The target is a Cyanophyceae protein containing an endonuclease GajA/Old nuclease/RecF-like AAA domain. Its site is mostly helical, mixing aromatic side chains with lysines and acidic residues.

Target sequence: MEKIEIKEFAGIKDITIEVKQINILIGPQASGKSIIAKLLYYFKNFIFEIMDAAEELKSVRDLNKEYQQKFKDYFPPSSWGNRNFSIRYYLNLDSIEISRKKPRLKLKHLT

The starting binder is an antibody Fv: VH: QVQLQQSGTELVMPGASVKMSCKASGYGEADPPIHWVKQRPGQGLEWIGSIFKFFNFHSHNEKFKGKATLTVDESSSTAYMQLSSLTSEDSAVYFCSRPMRPTTGLAYWGQGTSVTVSS VL: DIVLTQSPAILSVSPGERVSFSCRASQNIGDYLHWYQQRTNESPRLIIKYSLAQDSGIPSRFSGSGSGTDFTLSINSVESEDIADYYCQQRYRKPYTFGGGTKLELK

Predicted complex (target, then binder):
Amino acid sequence: MEKIEIKEFAGIKDITIEVKQINILIGPQASGKSIIAKLLYYFKNFIFEIMDAAEELKSVRDLNKEYQQKFKDYFPPSSWGNRNFSIRYYLNLDSIEISRKKPRLKLKHLT
Amino acid sequence: QVQLQQSGTELVMPGASVKMSCKASGYGEADPPIHWVKQRPGQGLEWIGSIFKFFNFHSHNEKFKGKATLTVDESSSTAYMQLSSLTSEDSAVYFCSRPMRPTTGLAYWGQGTSVTVSS
Amino acid sequence: DIVLTQSPAILSVSPGERVSFSCRASQNIGDYLHWYQQRTNESPRLIIKYSLAQDSGIPSRFSGSGSGTDFTLSINSVESEDIADYYCQQRYRKPYTFGGGTKLELK
Repeated sequence: MEKIEIKEFAGIKDITIEVKQINILIGPQASGKSIIAKLLYYFKNFIFEIMDAAEELKSVRDLNKEYQQKFKDYFPPSSWGNRNFSIRYYLNLDSIEISRKKPRLKLKHLT
Repeated sequence: QVQLQQSGTELVMPGASVKMSCKASGYGEADPPIHWVKQRPGQGLEWIGSIFKFFNFHSHNEKFKGKATLTVDESSSTAYMQLSSLTSEDSAVYFCSRPMRPTTGLAYWGQGTSVTVSS
Repeated sequence: DIVLTQSPAILSVSPGERVSFSCRASQNIGDYLHWYQQRTNESPRLIIKYSLAQDSGIPSRFSGSGSGTDFTLSINSVESEDIADYYCQQRYRKPYTFGGGTKLELK
């Protein structure tokens, strides 16, 4: 099971998308569709790097800090909108949440 | 399998510009960031910058701002680096490279493009 | 910029000997250090990632250790194919700097 929930981010008020549906939404690049594809890339790679870190005995704490910075690099703060937001990505039993409760950005891995 | 094929040797005059290419081929599900690395004879490796076209994100080593311009043509999966105002210090081999994942080491390397700036 | 200092500049060893390469960072970089091998007239090849982990297809004689500021690459039994230059690189903070390299040669 793979889905993404987006609330109050980048002009998106509240949406939940199953990833099978995302193949239909990725046509010619347009505003909201491009953002969803970028978010999926971000979260999938974070989960893959967490799995790699476990196999390589690397600290996940450093990876979390790296991915918080990558979020700001990939999605400039000026593009987030003015509200607190949350985005949650689900892959099977795992979930990743990134949220902003001003002024803080938080990235959590939840099992 | 990912392969990075770079353009051929360049012999150029001081003050000129040169543009080199790095064509990605093989299996891939998303556009990866492309990194560029300089190696002068008898000297080590120097990171120039990276471009991640998918996010429209560029990073440069401050030393190469104004010297190196990075671009990508997504339709041909080709990255480019242009060097301007060439001097003898720009004579080097230039590699394109990419990581397997965003935080890992540079796992895939092109064969290098040799640039010689004649004096 | 984070400076990586590799020592020694040249290692001369006999086949079968153990060798160690040193890389020291000017500040704490956690595990964010990678090692590359570059044979003459070849591109760099990633051999150790995150200080400790072999990249795919790298012989088991290569190992890495360290964290923070002091890092070591080891070859426990040098073979002739290991003749190369070895570079460390940090990917903790831009610019992603390399060390000056250590040349491995056989006696």

All structures and binding outcomes here are computational estimates, and none has been measured. Binder residues are marked HC (heavy chain) or LC (light chain) and numbered sequentially along each chain; unmarked residues are the target's. Each variant is compared with its parent, the best design so far.

Does HC Phe54Tyr/Phe55Leu compromise predicted binding? Both CDR-H2 rings lie against Lys38 and Tyr41; the first also meets Ala37, the second Tyr74 and Phe75. Yes, severely, and the variant cannot be placed reliably on the target. The added hydroxyl, the lost ring or both may be responsible.

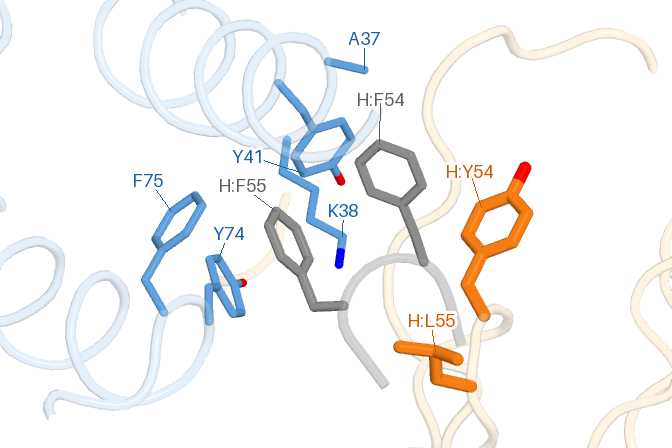
HC Phe54Tyr/Phe55Leu overlaid on the parent's pose, with old side chains gray, new ones orange, and target residues including Lys38, Tyr41 and Tyr74 blue. Each close-up shows one of several predicted models, with close polar atoms joined by dashes; a bond that most other predictions lack is treated as absent in the text.

Is HC Ala30Thr/Phe54Ile a neutral change? It alters a CDR-H1 alanine that grazes Tyr41, along with the ring over Ala37, Lys38 and Tyr41. No, it is predicted to be highly detrimental. No dependable pose emerges, and the effects of the two substitutions cannot be separated.

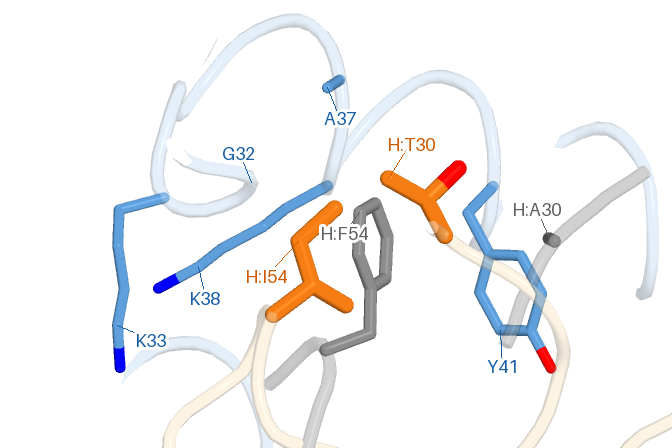
HC Ala30Thr/Phe54Ile near Ala37, Lys38 and Tyr41.

True or false: HC Phe57His/Arg101Met and the parent are expected to bind about equally? HC Phe57 rests on Asp73, while HC Arg101, in CDR-H3, contacts Phe48 and Glu49 and forms a salt bridge with Asp52. False; predicted binding is far worse, and the pose is uncertain. Methionine cannot keep the salt bridge, though the more polar histidine may also contribute.

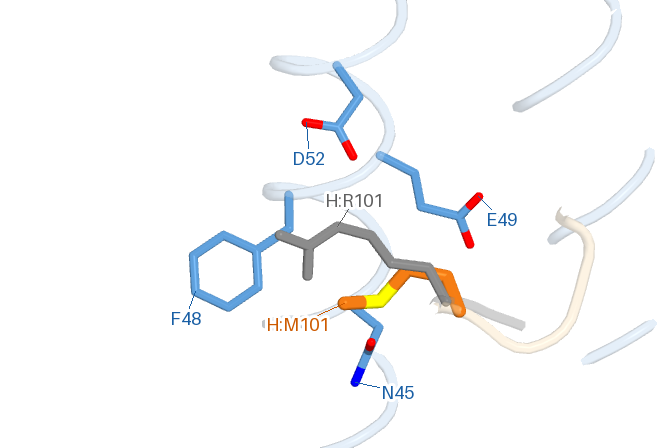
HC Arg101Met overlaid on the parent's pose, with Phe48, Glu49 and Asp52.

Would HC Phe54Leu alone be predicted to bind better or worse than the parent? It keeps a hydrophobic side chain at the position facing Ala37, Lys38 and Tyr41. Far worse, with no convincing pose. Hydrophobicity alone seems insufficient here, and the flat phenyl ring probably fits the helix in a way that branched leucine cannot.

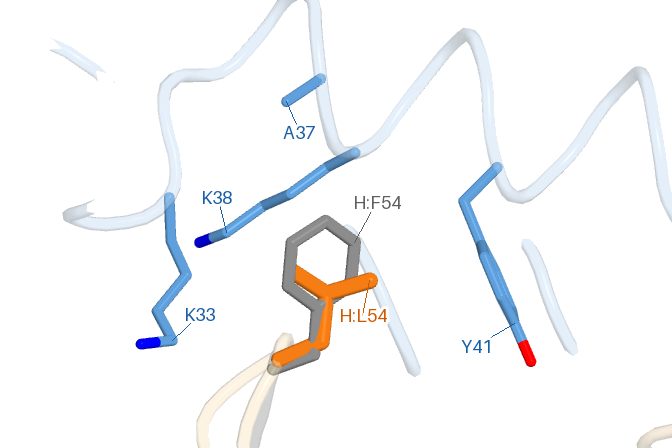
HC Phe54Leu beside Lys33, Ala37, Lys38 and Tyr41.

What's the verdict on LC Asp31Ser/Lys94Thr? The CDR-L1 aspartate sits close to the likewise negative Asp62, and the CDR-L3 lysine only brushes Asp73. Favourable: predicted binding improves, and this variant becomes the parent. Neither new residue holds a steady contact, but LC Tyr32 gains a hydrogen bond to Glu66. Relief of charge repulsion is a plausible reason, although neither substitution is tested alone.

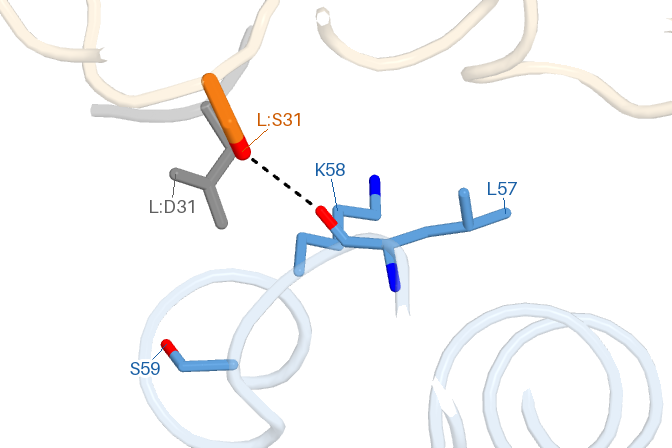
LC Asp31Ser with Leu57, Lys58 and Ser59.

Does LC Ser31Leu/Ala53Tyr compromise modelled binding? The serine has no lasting partner, and the CDR-L2 alanine just reaches Glu56. Yes, it does. Leucine now touches Leu57, while tyrosine lies against Glu56 and hydrogen-bonds to its backbone. These added contacts do not explain the decline.

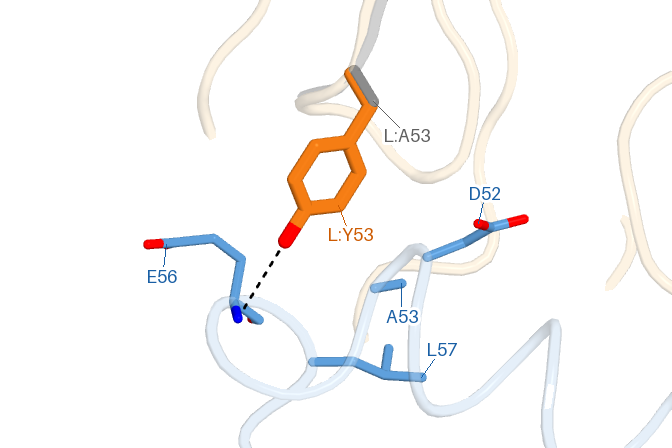
LC Ala53Tyr near Glu56 and Leu57, with the parent overlaid on the variant's pose.

Is HC Phe55Ile neutral? The ring it replaces sits among Lys38, Tyr41, Tyr74 and Phe75. No, predicted binding falls sharply, and the variant has no reliable pose. Isoleucine, smaller and branched near the backbone, probably cannot fill this aromatic cluster.

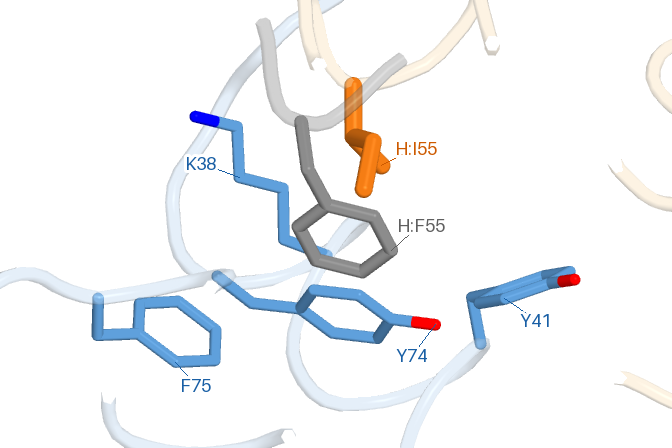
HC Phe55Ile among Lys38, Tyr41, Tyr74 and Phe75.

True or false: HC Phe52Glu leaves predicted binding about equal to the parent's? This CDR-H2 ring leans on Tyr41 and Tyr74. False; the variant is expected to bind worse. Glutamate touches and hydrogen-bonds to Tyr74 but gives up Tyr41, and HC Phe55 loses Phe75. The new bond apparently does not repay the lost packing.

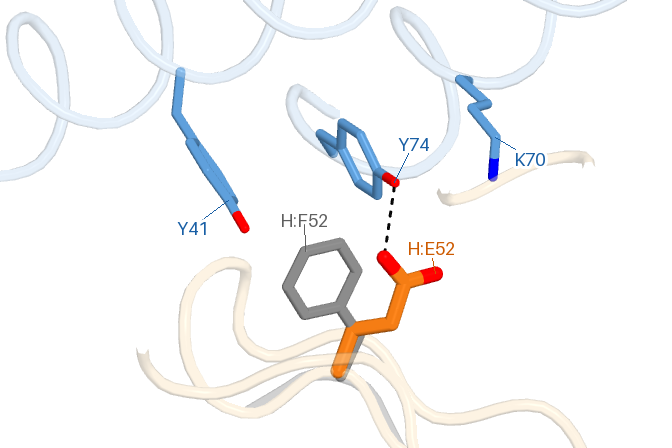
HC Phe52Glu with Tyr41, Lys70 and Tyr74.

Would HC Phe57Gln, replacing the CDR-H2 ring against Asp73, make predicted binding better or worse? Worse. Glutamine keeps that contact and adds a hydrogen bond to the Asp73 backbone, while LC Tyr32 no longer packs against Asp62. A broad, rigid ring may serve better here than a flexible amide.

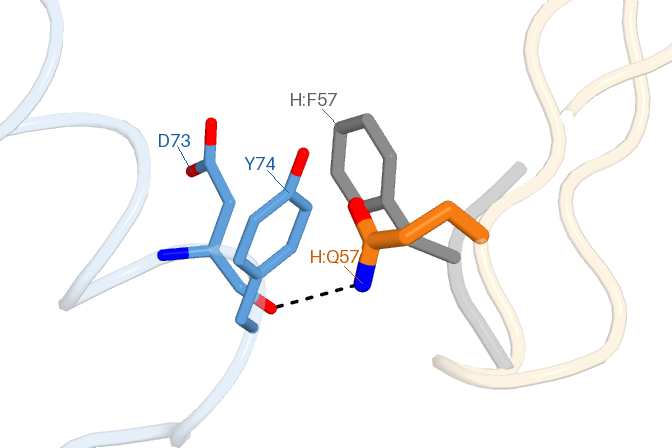
HC Phe57Gln beside Asp73 and Tyr74.

What's the verdict on LC Tyr50Phe? In the parent, this CDR-L2 tyrosine rests against Lys58 and hydrogen-bonds to it. Neutral: predicted binding is essentially unchanged, and the parent stays. Phenylalanine contacts Glu56 and Lys58; elsewhere, HC Phe57 gains Tyr74 and LC Tyr32 loses its bond to the Asp62 backbone. The hydroxyl seems dispensable.

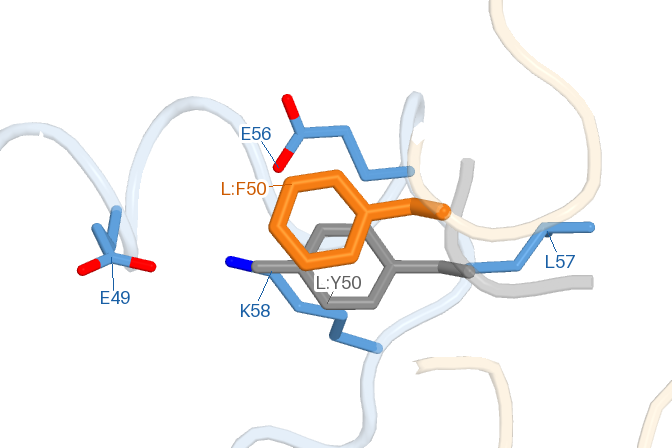
LC Tyr50Phe with Glu49, Glu56 and Lys58.

Does HC Pro102Leu compromise predicted binding? This CDR-H3 proline touches Tyr41, Asn45 and Lys70. It doesn't; it strengthens it, and the variant becomes the parent. Leucine keeps those partners, reaches Tyr67 and makes a backbone hydrogen bond to Glu49. HC Phe57 also gains Tyr74, though LC Tyr32 loses its bond to Glu66. The benefit probably comes from a longer nonpolar side chain and a backbone NH, which proline lacks.

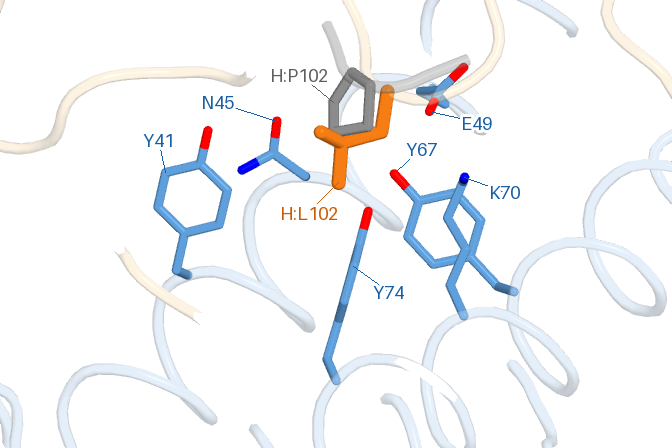
HC Pro102Leu among Tyr41, Asn45, Glu49, Tyr67 and Lys70.

Is HC Phe55Ile a neutral change in this new parent, where the ring still meets Lys38, Tyr41, Tyr74 and Phe75? No, it is computed to be strongly detrimental. Isoleucine retains Lys38 and Tyr74, and its backbone hydrogen-bonds to Lys38, but it misses Tyr41 and Phe75. This supports the idea that spanning the cluster takes a ring.

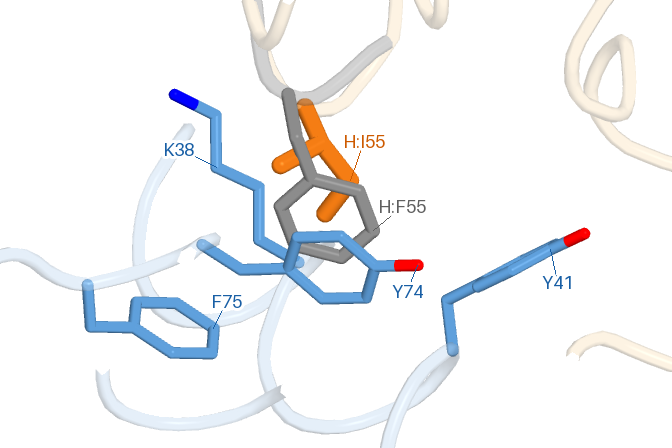
HC Phe55Ile with Lys38, Tyr41, Tyr74 and Phe75.

True or false: with HC Leu102 present, HC Phe52Glu is expected to bind about as well as the parent? The ring's partners remain Tyr41 and Tyr74. False; predicted binding is far worse. Glutamate forms a salt bridge with Lys70 and a hydrogen bond to Tyr74, but loses Tyr41. Lys70 also parts from HC Leu102 and lies near the positive LC Arg91, so the salt bridge seems to come at the cost of packing and some repulsion.

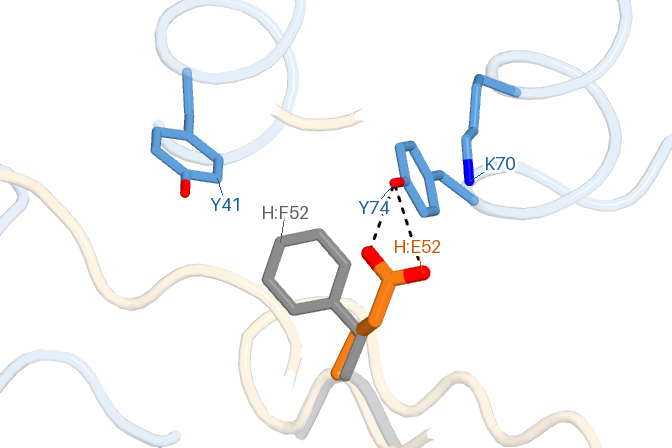
HC Phe52Glu beside Tyr41, Lys70 and Tyr74.

Would HC Phe52Glu/LC Tyr92Phe be predicted to bind better or worse than the parent? Besides the ring on Tyr41 and Tyr74, it changes a CDR-L3 tyrosine that skims Lys65 and Glu66. Far worse. The same rearrangement around Lys70 appears, HC Phe55 loses Phe75, and LC Phe92 only grazes Lys65, although LC Lys49 gains packing against Glu56. Given its effect alone, the glutamate is the likely cause.

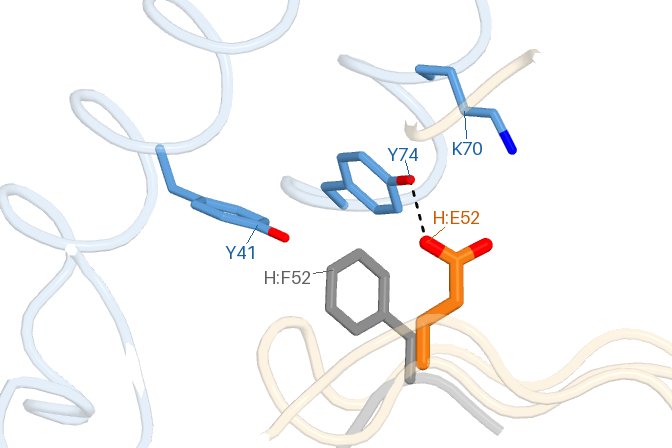
HC Phe52Glu in the double variant, with Tyr41, Lys70 and Tyr74.

What's the verdict on HC Phe52Thr/Pro99Gln? The phenylalanine contacts Tyr41 and Tyr74, whereas the CDR-H3 proline has no steady target partner. Very unfavourable, with much weaker predicted binding and no trustworthy pose. Threonine may be too small to replace the ring, or removing proline may change the loop's shape.

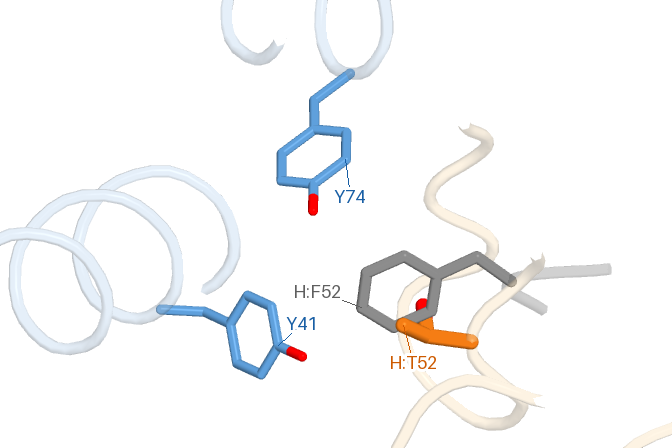
HC Phe52Thr with Tyr41 and Tyr74.

Does LC Gly30Tyr compromise predicted binding? This CDR-L1 glycine makes only glancing contact with Asp62. No, it stays about the same, and the parent is kept. Tyrosine lies against Asp62 and hydrogen-bonds to Lys65, and HC Phe54 gains Gly32. These gains may be offset as LC Tyr50 loses its packing against Lys58 and HC Lys53 approaches the like-charged Lys33.

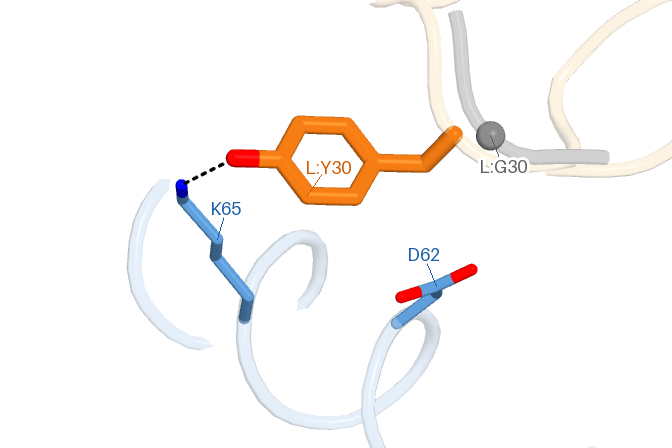
LC Gly30Tyr beside Asp62 and Lys65.

The best design carries LC Asp31Ser/Lys94Thr and HC Pro102Leu, and is predicted to bind far better than the starting antibody, with a confidently modelled interface.

Its sequence is: VH: QVQLQQSGTELVMPGASVKMSCKASGYGEADPPIHWVKQRPGQGLEWIGSIFKFFNFHSHNEKFKGKATLTVDESSSTAYMQLSSLTSEDSAVYFCSRPMRLTTGLAYWGQGTSVTVSS VL: DIVLTQSPAILSVSPGERVSFSCRASQNIGSYLHWYQQRTNESPRLIIKYSLAQDSGIPSRFSGSGSGTDFTLSINSVESEDIADYYCQQRYRTPYTFGGGTKLELK

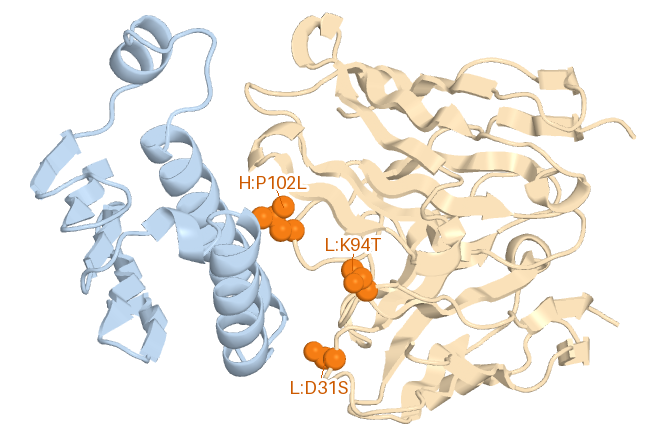
The final complex, with the target pale blue, the binder pale orange, and LC Ser31, LC Thr94 and HC Leu102 as orange spheres.

Against this target, the predictions favour phenylalanines at HC 52, 54, 55 and 57, covering the surface around Lys38, Tyr41, Asp73 and Tyr74. In CDR-H3 they prefer leucine to proline at HC 102, where it reaches Tyr67 and offers its backbone to Glu49. Beside it, HC Arg101 pairs with Asp52 and HC Thr103 hydrogen-bonds to Glu49, though neither is tested alone.

On the light chain, the favoured design has LC Tyr32 bonding to the backbone of Asp62 and Leu63, LC Lys49 pairing with Glu56, an aromatic ring at LC 50, and small, uncharged polar residues at LC 31 and 94. The predictions argue against enlarging LC 31 and 53 together and, above all, against trading the CDR-H2 rings for aliphatic or polar side chains, even when that brings a new hydrogen bond or salt bridge.